The target is magnesium-dependent phosphatase-1 from Sulfolobaceae, whose residues appear without a prefix: MIKIVVFDADKTLWDHYNISIFKKPYKLINENSIEDSEGNRLTLFPEVRDTLKSLKDMGLFIGLATWNLPEKTYEILDLLKIREYFDIITSKDYPFKFIFIAEIIDKMREKGIYLKPDEIMFIDDRRVHFGNTWLYLGNIKCLEMWSDIIHHKQILEKIKSF

The starting antibody Fv has heavy (H:) and light (L:) chains, each numbered sequentially: VH: EVQLVQSGAEVKKPGESLKISCKGSGYDVDYSNIGWVRQMPGKGLEWMGMIAFANGAARYSPSFQGQVTISADKSITTAYLQWSSLKASDTAMYYCARVEGYPVTDEDLPWGQGTLVTVSS VL: DIVMTQTPLSSPVTLGQPASISCRSSQSLVEGYTYTFLSWLQQRPGQPPRLLIYKVSDRASGVPDRFSGSGAGTDFTLKISRVEAEDVGVYYCMQNDLGLYTFGGGTKVEIK

Co-folded model of the target and the binder:
């Protein structure tokens, strides 16, 4: 049974490919959209907010493994008012996603939560990250966003089917 | 309207087993978690642990780990709190509450009416 | 584990006067990977607890605006601007860290 869902951010939670190019200040355009000082925009995908809440209501943990600087990640999550859904965030300017997932496993273990690989779901729009995840961390349930799932509420169905 | 109805008061002797229940209605069981809270006579609230119906996972406060069993029957939307061998110090009011995962997001944090458990020789 | 410490233990108040209840956490509720919110419960005599304030400062449905919550980091406050007879009871702060809830020790509000 799945106990934690780990998300990537760019192109997985929101439509922008790389928030590292965003420049302060940031502002809300609406509840789901942010614009930076240079006119770059991102928008949460429509079902993201409801899906995050549903995962929490199922009693699951939610992690974020993102290739971005922590301060920028936190500020954008705070503006969108979704930071509260994430139990653990690994956000670094570092290219190897399996390291972030390993760090999540270690931090959860420090809190007395022991996760087997098949209890972890990892969702990323880039399948290229899955090979090393399996090689180093075991049989983690990796799903490619926009291929294995094409809208976020399908995550809930996938969890129930495992 | 969410409702939690607990089983009735219990009078027990030390060493006896006991299983009390919390039956819910008015919500989707797959998106519900039930917590158990002890309140000893004249004392404050103590978190015992919780269970998620979706996956049957229970998590206990360290003080209660190994002291009680929390379980659920998803088919009847019921959570249970169980002792294999009661002690006089288990005399207390026991509440269940429907807790959202995290965070608590609105006013809808319903509590059961409580189950008074009295353990005396 | 995060420990929640409430003061005062008892708050006798004249009707219509303000009351203030403090809650301190043993560590910041928004430090590192910890991101949790403080909540407040009210337990009237002979009744189950009920949610009063969530997310530090948001009132639950049906809670009068004389109740307000504030704070950040480790220090949080519940204020009752004008205490009424129906406000008698015990107030608890509460937080949730990865499914481990903890309560403050409680503050009894009573009319003197």
């Amino acid at each position: 049974m799945i106990k934690i869902v780990v998300f990537d951010a760019d192109k997985t939670l929101w439509d922008h490919y790389n928030i590292s190019i965003f420049k302060k200040p940031y502002k809300l355009i609406n509840e789901n959209s942010i614009e930076d000082s240079e006119g770059n925009r991102l928008t949460l995908f429509p079902e993201v907010r409801d899906t995050l809440k549903s995962l929490k209501d199922m009693g699951l943990f939610i992690g974020l493994a993102t290739w971005n600087l922590p301060e920028k990640t936190y500020e954008i999550l705070d503006l969108l008012k979704i930071r509260e859904y994430f139990d653990i965030i690994t956000s670094k300017d570092y290219p190897f996603k399996f390291i972030f997932i390993a760090e999540i496993i270690d931090k959860m273990r420090e809190k007395g939560i022991y996760l087997k690989p098949d209890e972890i779901m990892f969702i990323d729009d880039r399948r290229v990250h899955f090979g090393n995840t399996w090689l180093y961390l075991g049989n983690i349930k990796c799903l490619e966003m926009w291929s294995d799932i094409i809208h976020h509420k399908q995550i809930l169905e996938k969890i129930k089917s495992f | 309207e969410v409702q939690l109805v607990q089983s009735g008061a219990e009078v027990k002797k030390p060493g006896e087993s006991l299983k009390i229940s919390c039956k819910g209605s008015g919500y989707d069981v797959d998106y519900s978690n039930i917590g158990w809270v002890r309140q000893m006579p004249g004392k404050g609230l103590e978190w015992m642990g919780m269970i998620a119906f979706a996956n049957g996972a229970a998590r206990y406060s360290p003080s209660f780990q190994g002291q009680v069993t929390i379980s659920a029957d998803k088919s009847i939307t019921t959570a249970y709190l169980q002792w294999s061998s009661l002690k006089a110090s288990d005399t207390a009011m026991y509440y269940c509450a429907r807790v959202e995962g995290y965070p608590v997001t609105d006013e809808d944090l319903p509590w059961g009416q409580g189950t008074l458990v009295t353990v005396s020789s | 584990d995060i420990v929640m410490t409430q003061t005062p233990l008892s708050s006798p108040v004249t009707l219509g006067q303000p009351a203030s209840i403090s809650c301190r956490s043993s560590q910041s509720l928004v430090e590192g990977y910890t991101y949790t919110f403080l909540s407040w419960l009210q337990q009237r005599p002979g009744q189950p607890p009920r949610l009063l304030i969530y997310k530090v400062s948001d009132r639950a449905s049906g809670v009068p605006d004389r109740f307000s919550g504030s704070g950040a980091g480790t220090d949080f406050t519940l204020k009752i601007s004008r205490v009424e007879a129906e406000d008698v009871g015990v107030y608890y702060c509460m937080q949730n860290d990865l499914g481990l809830y903890t309560f403050g020790g409680g503050t009894k509000v009573e009319i003197k």

All structures and binding changes here come from a computer model's assessment of predicted interfaces, not from measurement.

Problem: L:Y33, in CDR-L1, rests against I88, K107 and K111. What does L:Y33N do?

Solution: The swap is expected to help, and this variant becomes the template, the design on which further swaps are made. L:N33 hydrogen-bonds to the backbone of I89. A short amide probably suits this exposed stretch of strand better than a bulky ring.

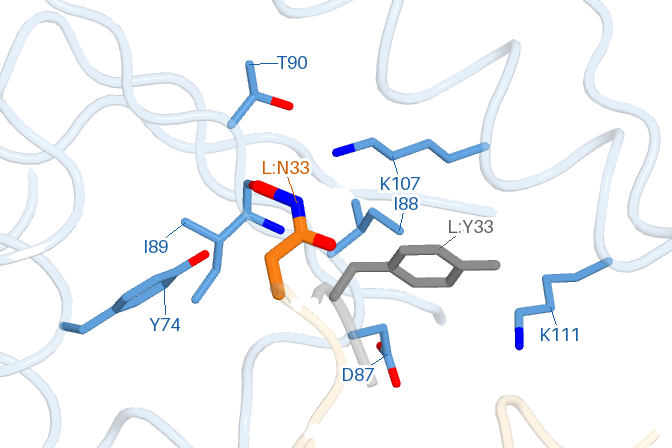
L:Y33N, with the old side chain gray, the new one orange, and target residues including I88, I89, K107 and K111 blue. Dashes in these pictures mark polar contacts in a single prediction; the description keeps to bonds found in a majority of the models.

Problem: L:D58, in CDR-L2, has no lasting contact with the target. Does removing its charge with L:D58N matter?

Solution: It is predicted to be harmless but no improvement, so the template stays. The asparagine finds no partner either, which likely explains the indifference.

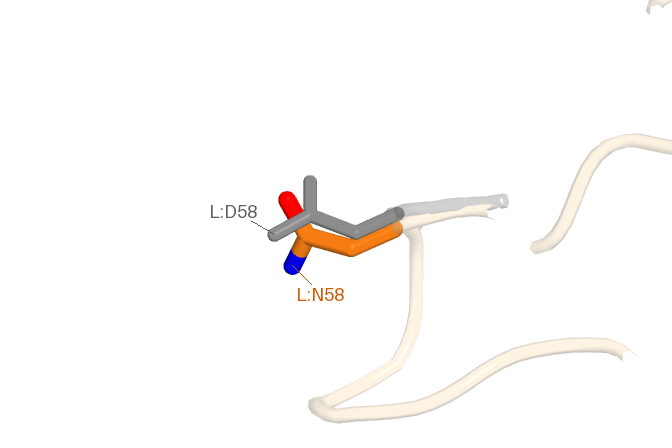
L:D58N, with no target residue near enough to draw.

Problem: H:Y31, in CDR-H1, lies against the helix residues S54, D57 and M58. How does H:Y31S fare?

Solution: Predicted affinity falls sharply, and the antibody can no longer be placed reliably on the target. Serine is presumably too small to replace the ring's broad contact with the helix.

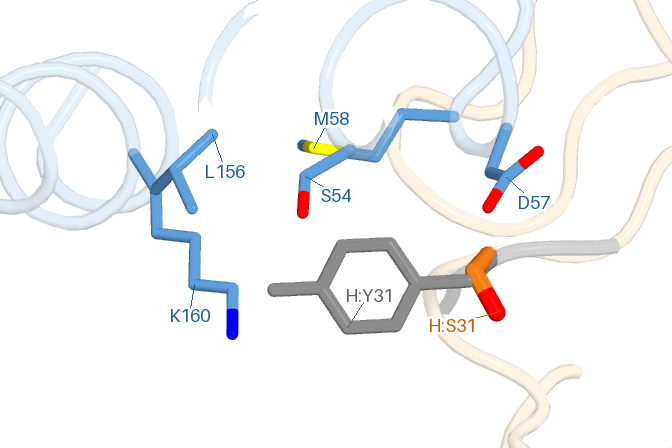
H:Y31S beside S54, D57, M58 and K160.

Problem: H:S32 in CDR-H1 shares a backbone hydrogen bond with D57, and L:F37 in CDR-L1 leans on E84. What follows from H:S32K + L:F37K?

Solution: This variant is expected to be a far weaker binder, and its placement is uncertain. Lysines near acidic residues look attractive, but they may not fit these close contacts. Neither swap can be blamed individually.

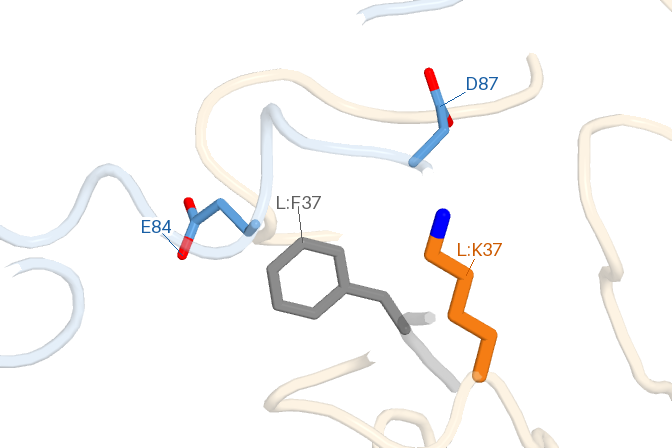
L:F37K with E84 and D87.

Problem: H:P103, in CDR-H3, only grazes E84. What happens with H:P103Q?

Solution: Predicted affinity holds about level, and the template keeps its proline. Glutamine also just brushes E84, while neighbouring H:Y102 leaves K56 for G59 and L60, hydrogen-bonding to the G59 backbone. The gains and losses may cancel.

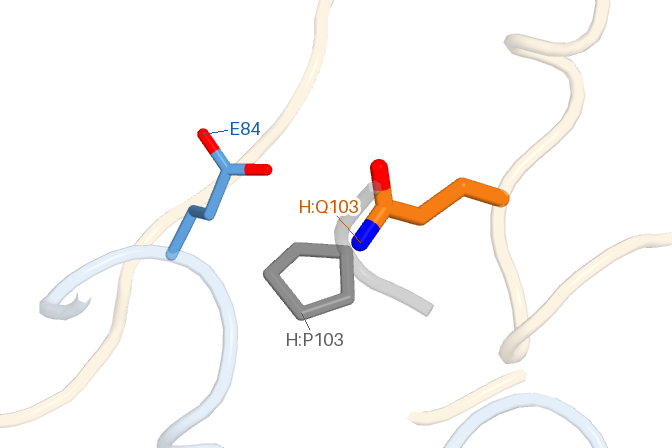
H:P103Q near E84, with the old binder superimposed on the new pose.

Problem: Next to that proline and its light touch on E84, H:Y102 sits against K56. What about H:Y102F + H:P103V?

Solution: The pair is predicted to weaken binding. H:F102 meets G59 and F61 instead of K56, and H:V103 has no stable partner. Losing the hydroxyl, the proline's rigidity or both may leave the loop less well seated.

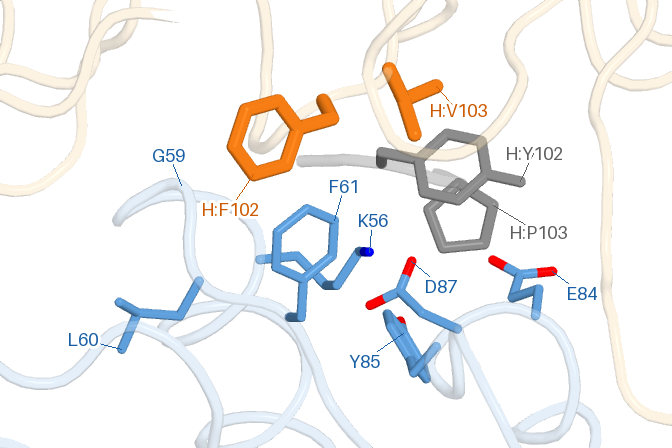
H:Y102F + H:P103V among K56, G59, F61 and E84.

Problem: H:A54 in CDR-H2 touches M58, and H:V104 in CDR-H3 touches K53. Which way does H:A54F + H:V104K move things?

Solution: Predicted affinity rises, and both swaps join the template. H:F54 spreads across M58, L60, I159 and K160, a largely hydrophobic patch that alanine is too short to cover. H:K104 brings a like charge near K53, and H:D30 loses its salt bridge to K160. The ring's packing plausibly outweighs these costs, though no variant separates the two swaps.

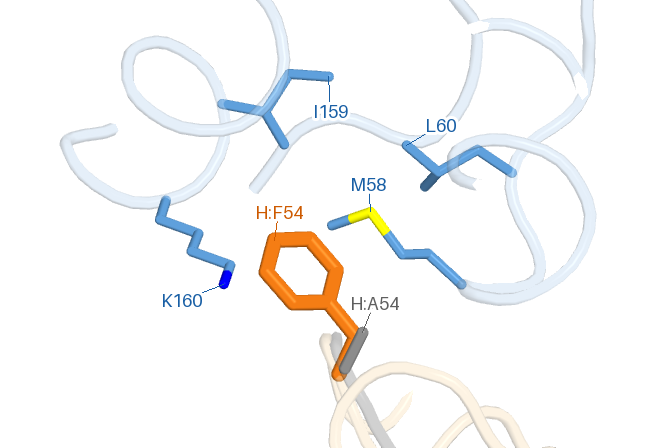
H:A54F with M58, L60, I159 and K160.

Problem: H:G56 in CDR-H2 has no regular partner, while L:D97 in CDR-L3 forms a salt bridge with K111. What is the effect of H:G56R + L:D97T?

Solution: Together they are expected to hurt. Neither new residue holds on to the target, although L:N33 gains a backbone hydrogen bond with I89. The lost salt bridge is a likely cost, but replacing a flexible glycine could also contribute.

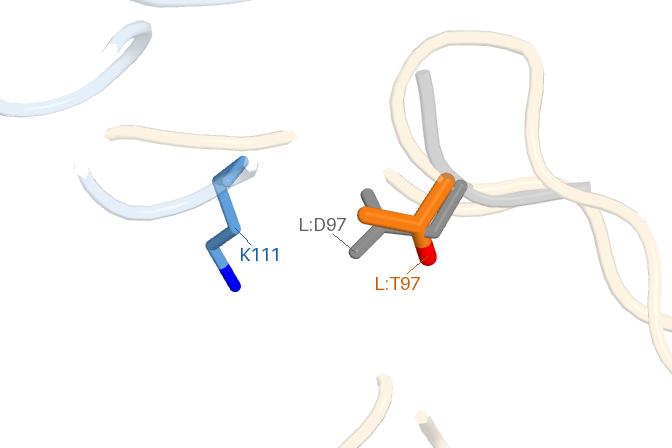
L:D97T beside K111.

Problem: H:F54 covers M58, L60, I159 and K160, while adjacent H:N55 touches M1 and hydrogen-bonds to the I2 backbone. How does the target take H:F54Y + H:N55P?

Solution: The combination is predicted to be very harmful, leaving no dependable picture of the complex. Tyrosine may push a hydroxyl into a greasy patch, while proline removes the side-chain amide and constrains CDR-H2. Either could be responsible.

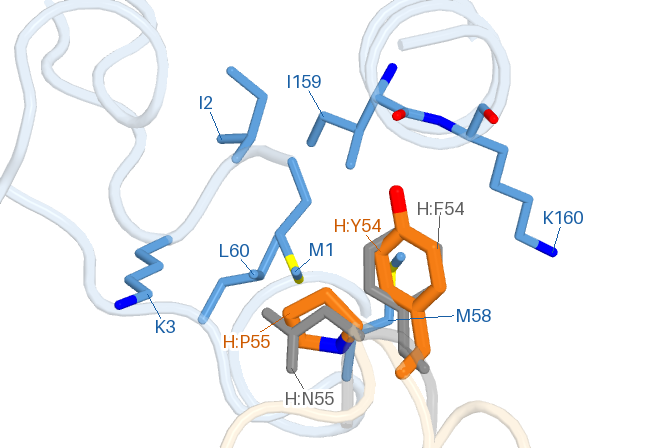
H:F54Y + H:N55P near M1, I2, M58, L60 and I159.

Problem: H:Y31 lies on S54, D57 and M58, and H:Y102 now contacts K53, K56 and Y85. What comes of H:Y31K + H:Y102F?

Solution: The variant is expected to be a weaker binder. H:K31 keeps only D57, and H:F102 shifts to E84. Both positions cover less of the target, which probably accounts for the decline, in unknown shares.

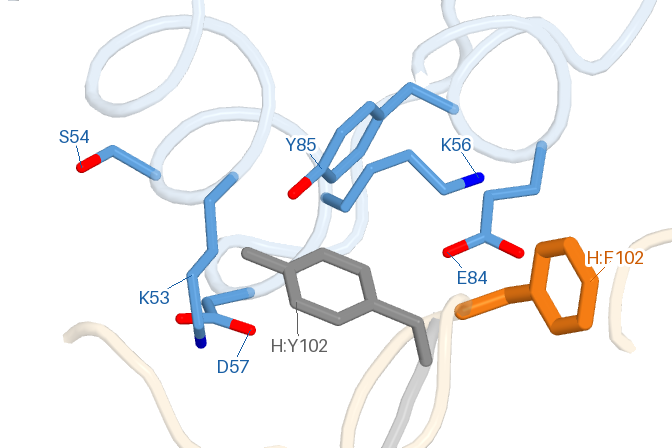
H:Y102F with K53, K56, E84 and Y85.

Problem: H:D30 in CDR-H1 now only skims D57, M58 and K160, whereas L:L98 in CDR-L3 nestles among F61, D87, K111 and I113. Where does H:D30E + L:L98Y lead?

Solution: Predicted affinity falls steeply, and no trustworthy binding arrangement emerges. Tyrosine may be too large for the space leucine fills, though an effect of the longer acid cannot be excluded.

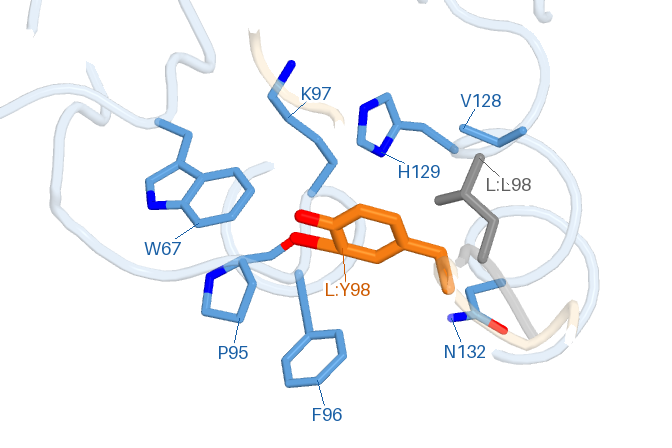
L:L98Y with W67, F96, K97 and H129, the old binder superimposed on the new pose.

Problem: In CDR-L1, the backbone of L:G32 hydrogen-bonds to R83, while L:N33 touches I88 and I89 and bonds to the latter's backbone. What do two acids, L:G32D + L:N33D, do here?

Solution: They are predicted to weaken binding. Both make backbone hydrogen bonds to Y74, bonds to R83 and I89 are still present, and L:D33 forms a salt bridge with K107. H:D30 also regains its bridge to K160, while L:Y35 loses its packing against R83. These contacts do not explain the result, though stripping water from two adjacent charges may be costly.

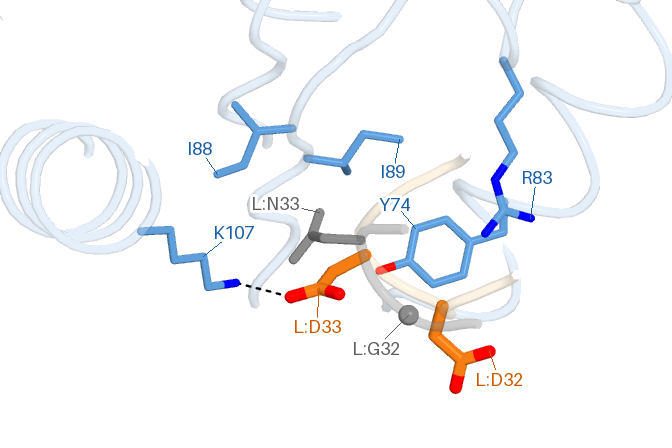
L:G32D + L:N33D among Y74, R83, I88, I89 and K107.

Problem: With H:Y31 on S54, D57 and M58, and L:N33 on I88 and I89, how does H:Y31I + L:N33F turn out?

Solution: It is expected to hurt badly, and the model cannot settle the antibody's position. Phenylalanine lacks the amide that bonds to I89, and isoleucine lacks tyrosine's flat ring, so either loss might matter.

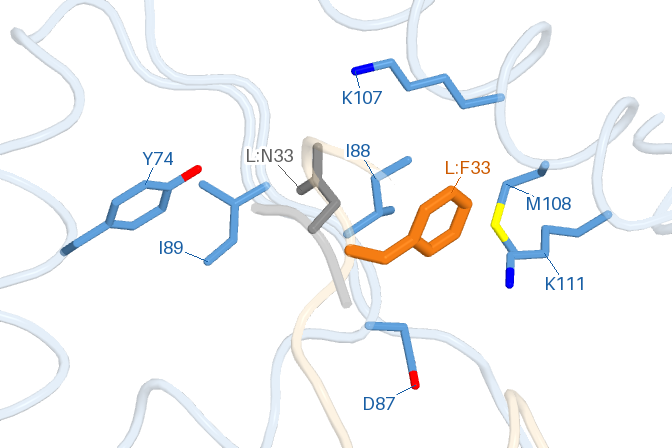
L:N33F near I88, I89, K107 and K111.

Problem: What if H:Y31I is made alone, replacing the ring on S54, D57 and M58 while L:N33 stays?

Solution: This single swap is predicted to be very harmful. H:I31 reaches only D57, suggesting that a branched hydrophobe cannot cover the helix as tyrosine does. That could suffice to explain the previous variant, leaving the effect of L:N33F unresolved.

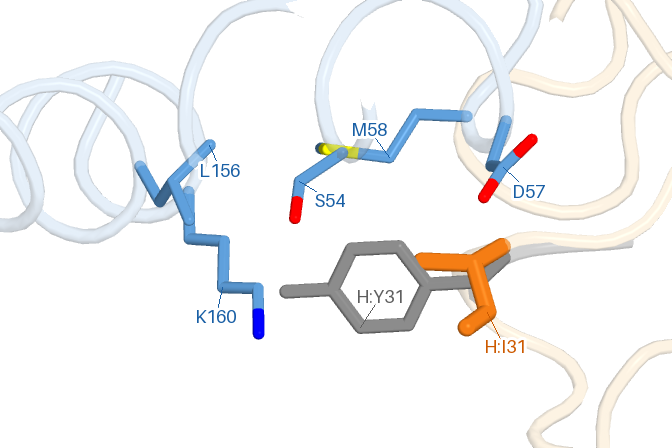
H:Y31I beside S54, D57, M58 and K160.

Problem: H:E100, in CDR-H3, sits near the similarly negative D57, and L:D58 still lacks a steady partner. What does H:E100K + L:D58N bring?

Solution: The pair is predicted to strengthen binding, and both swaps enter the template. H:K100 lies against D57 and forms a salt bridge with it, while L:N58 remains unengaged. Since L:D58N alone is neutral on an earlier template, the gain probably comes from turning repulsion into attraction.

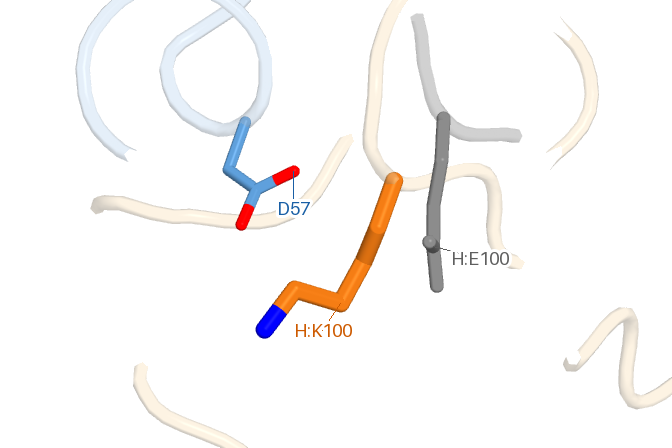
H:E100K beside D57.

This last template is the best design overall. It carries H:A54F + H:E100K + H:V104K + L:Y33N + L:D58N, has a confidently modelled interface, and is expected to be a far stronger binder than the starting antibody: VH: EVQLVQSGAEVKKPGESLKISCKGSGYDVDYSNIGWVRQMPGKGLEWMGMIAFFNGAARYSPSFQGQVTISADKSITTAYLQWSSLKASDTAMYYCARVKGYPKTDEDLPWGQGTLVTVSS VL: DIVMTQTPLSSPVTLGQPASISCRSSQSLVEGNTYTFLSWLQQRPGQPPRLLIYKVSNRASGVPDRFSGSGAGTDFTLKISRVEAEDVGVYYCMQNDLGLYTFGGGTKVEIK

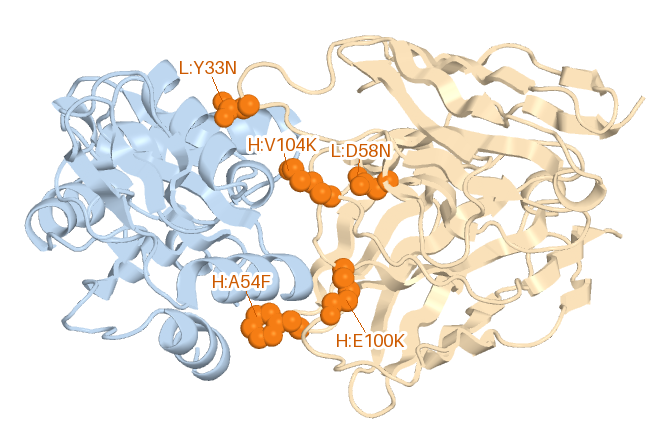
The whole final complex, with the target pale blue, the binder pale orange, and side chains that differ from the start as orange spheres.

What, then, does this target want from a binder? The predictions favor a heavy chain gathered around the helix bearing D57 and M58. That means tyrosine at H:31 to cover the helix and hydrogen-bond to K160, phenylalanine at H:54 for the patch around M58, L60 and I159, and lysine at H:100 to pair with D57. H:S32, H:N33 and H:G101 add hydrogen bonds to D57, and H:N55 holds the I2 backbone.

On the light chain, they favor a small neutral amide at L:33 for the I89 backbone. The best design also keeps leucine at L:98 against F61 and I113, with L:Y35, L:F37 and L:K55 surrounding E84. Asparagine at L:58 and glutamine at H:103 appear to make little difference.

The predictions argue most directly against replacing H:Y31 with a small or branched residue. Paired swaps also counsel caution about removing the H:Y102 hydroxyl, enlarging L:L98, giving up L:D97, putting proline at H:55, or adding charges at H:32, L:32, L:33 and L:37, even where an opposite charge lies nearby.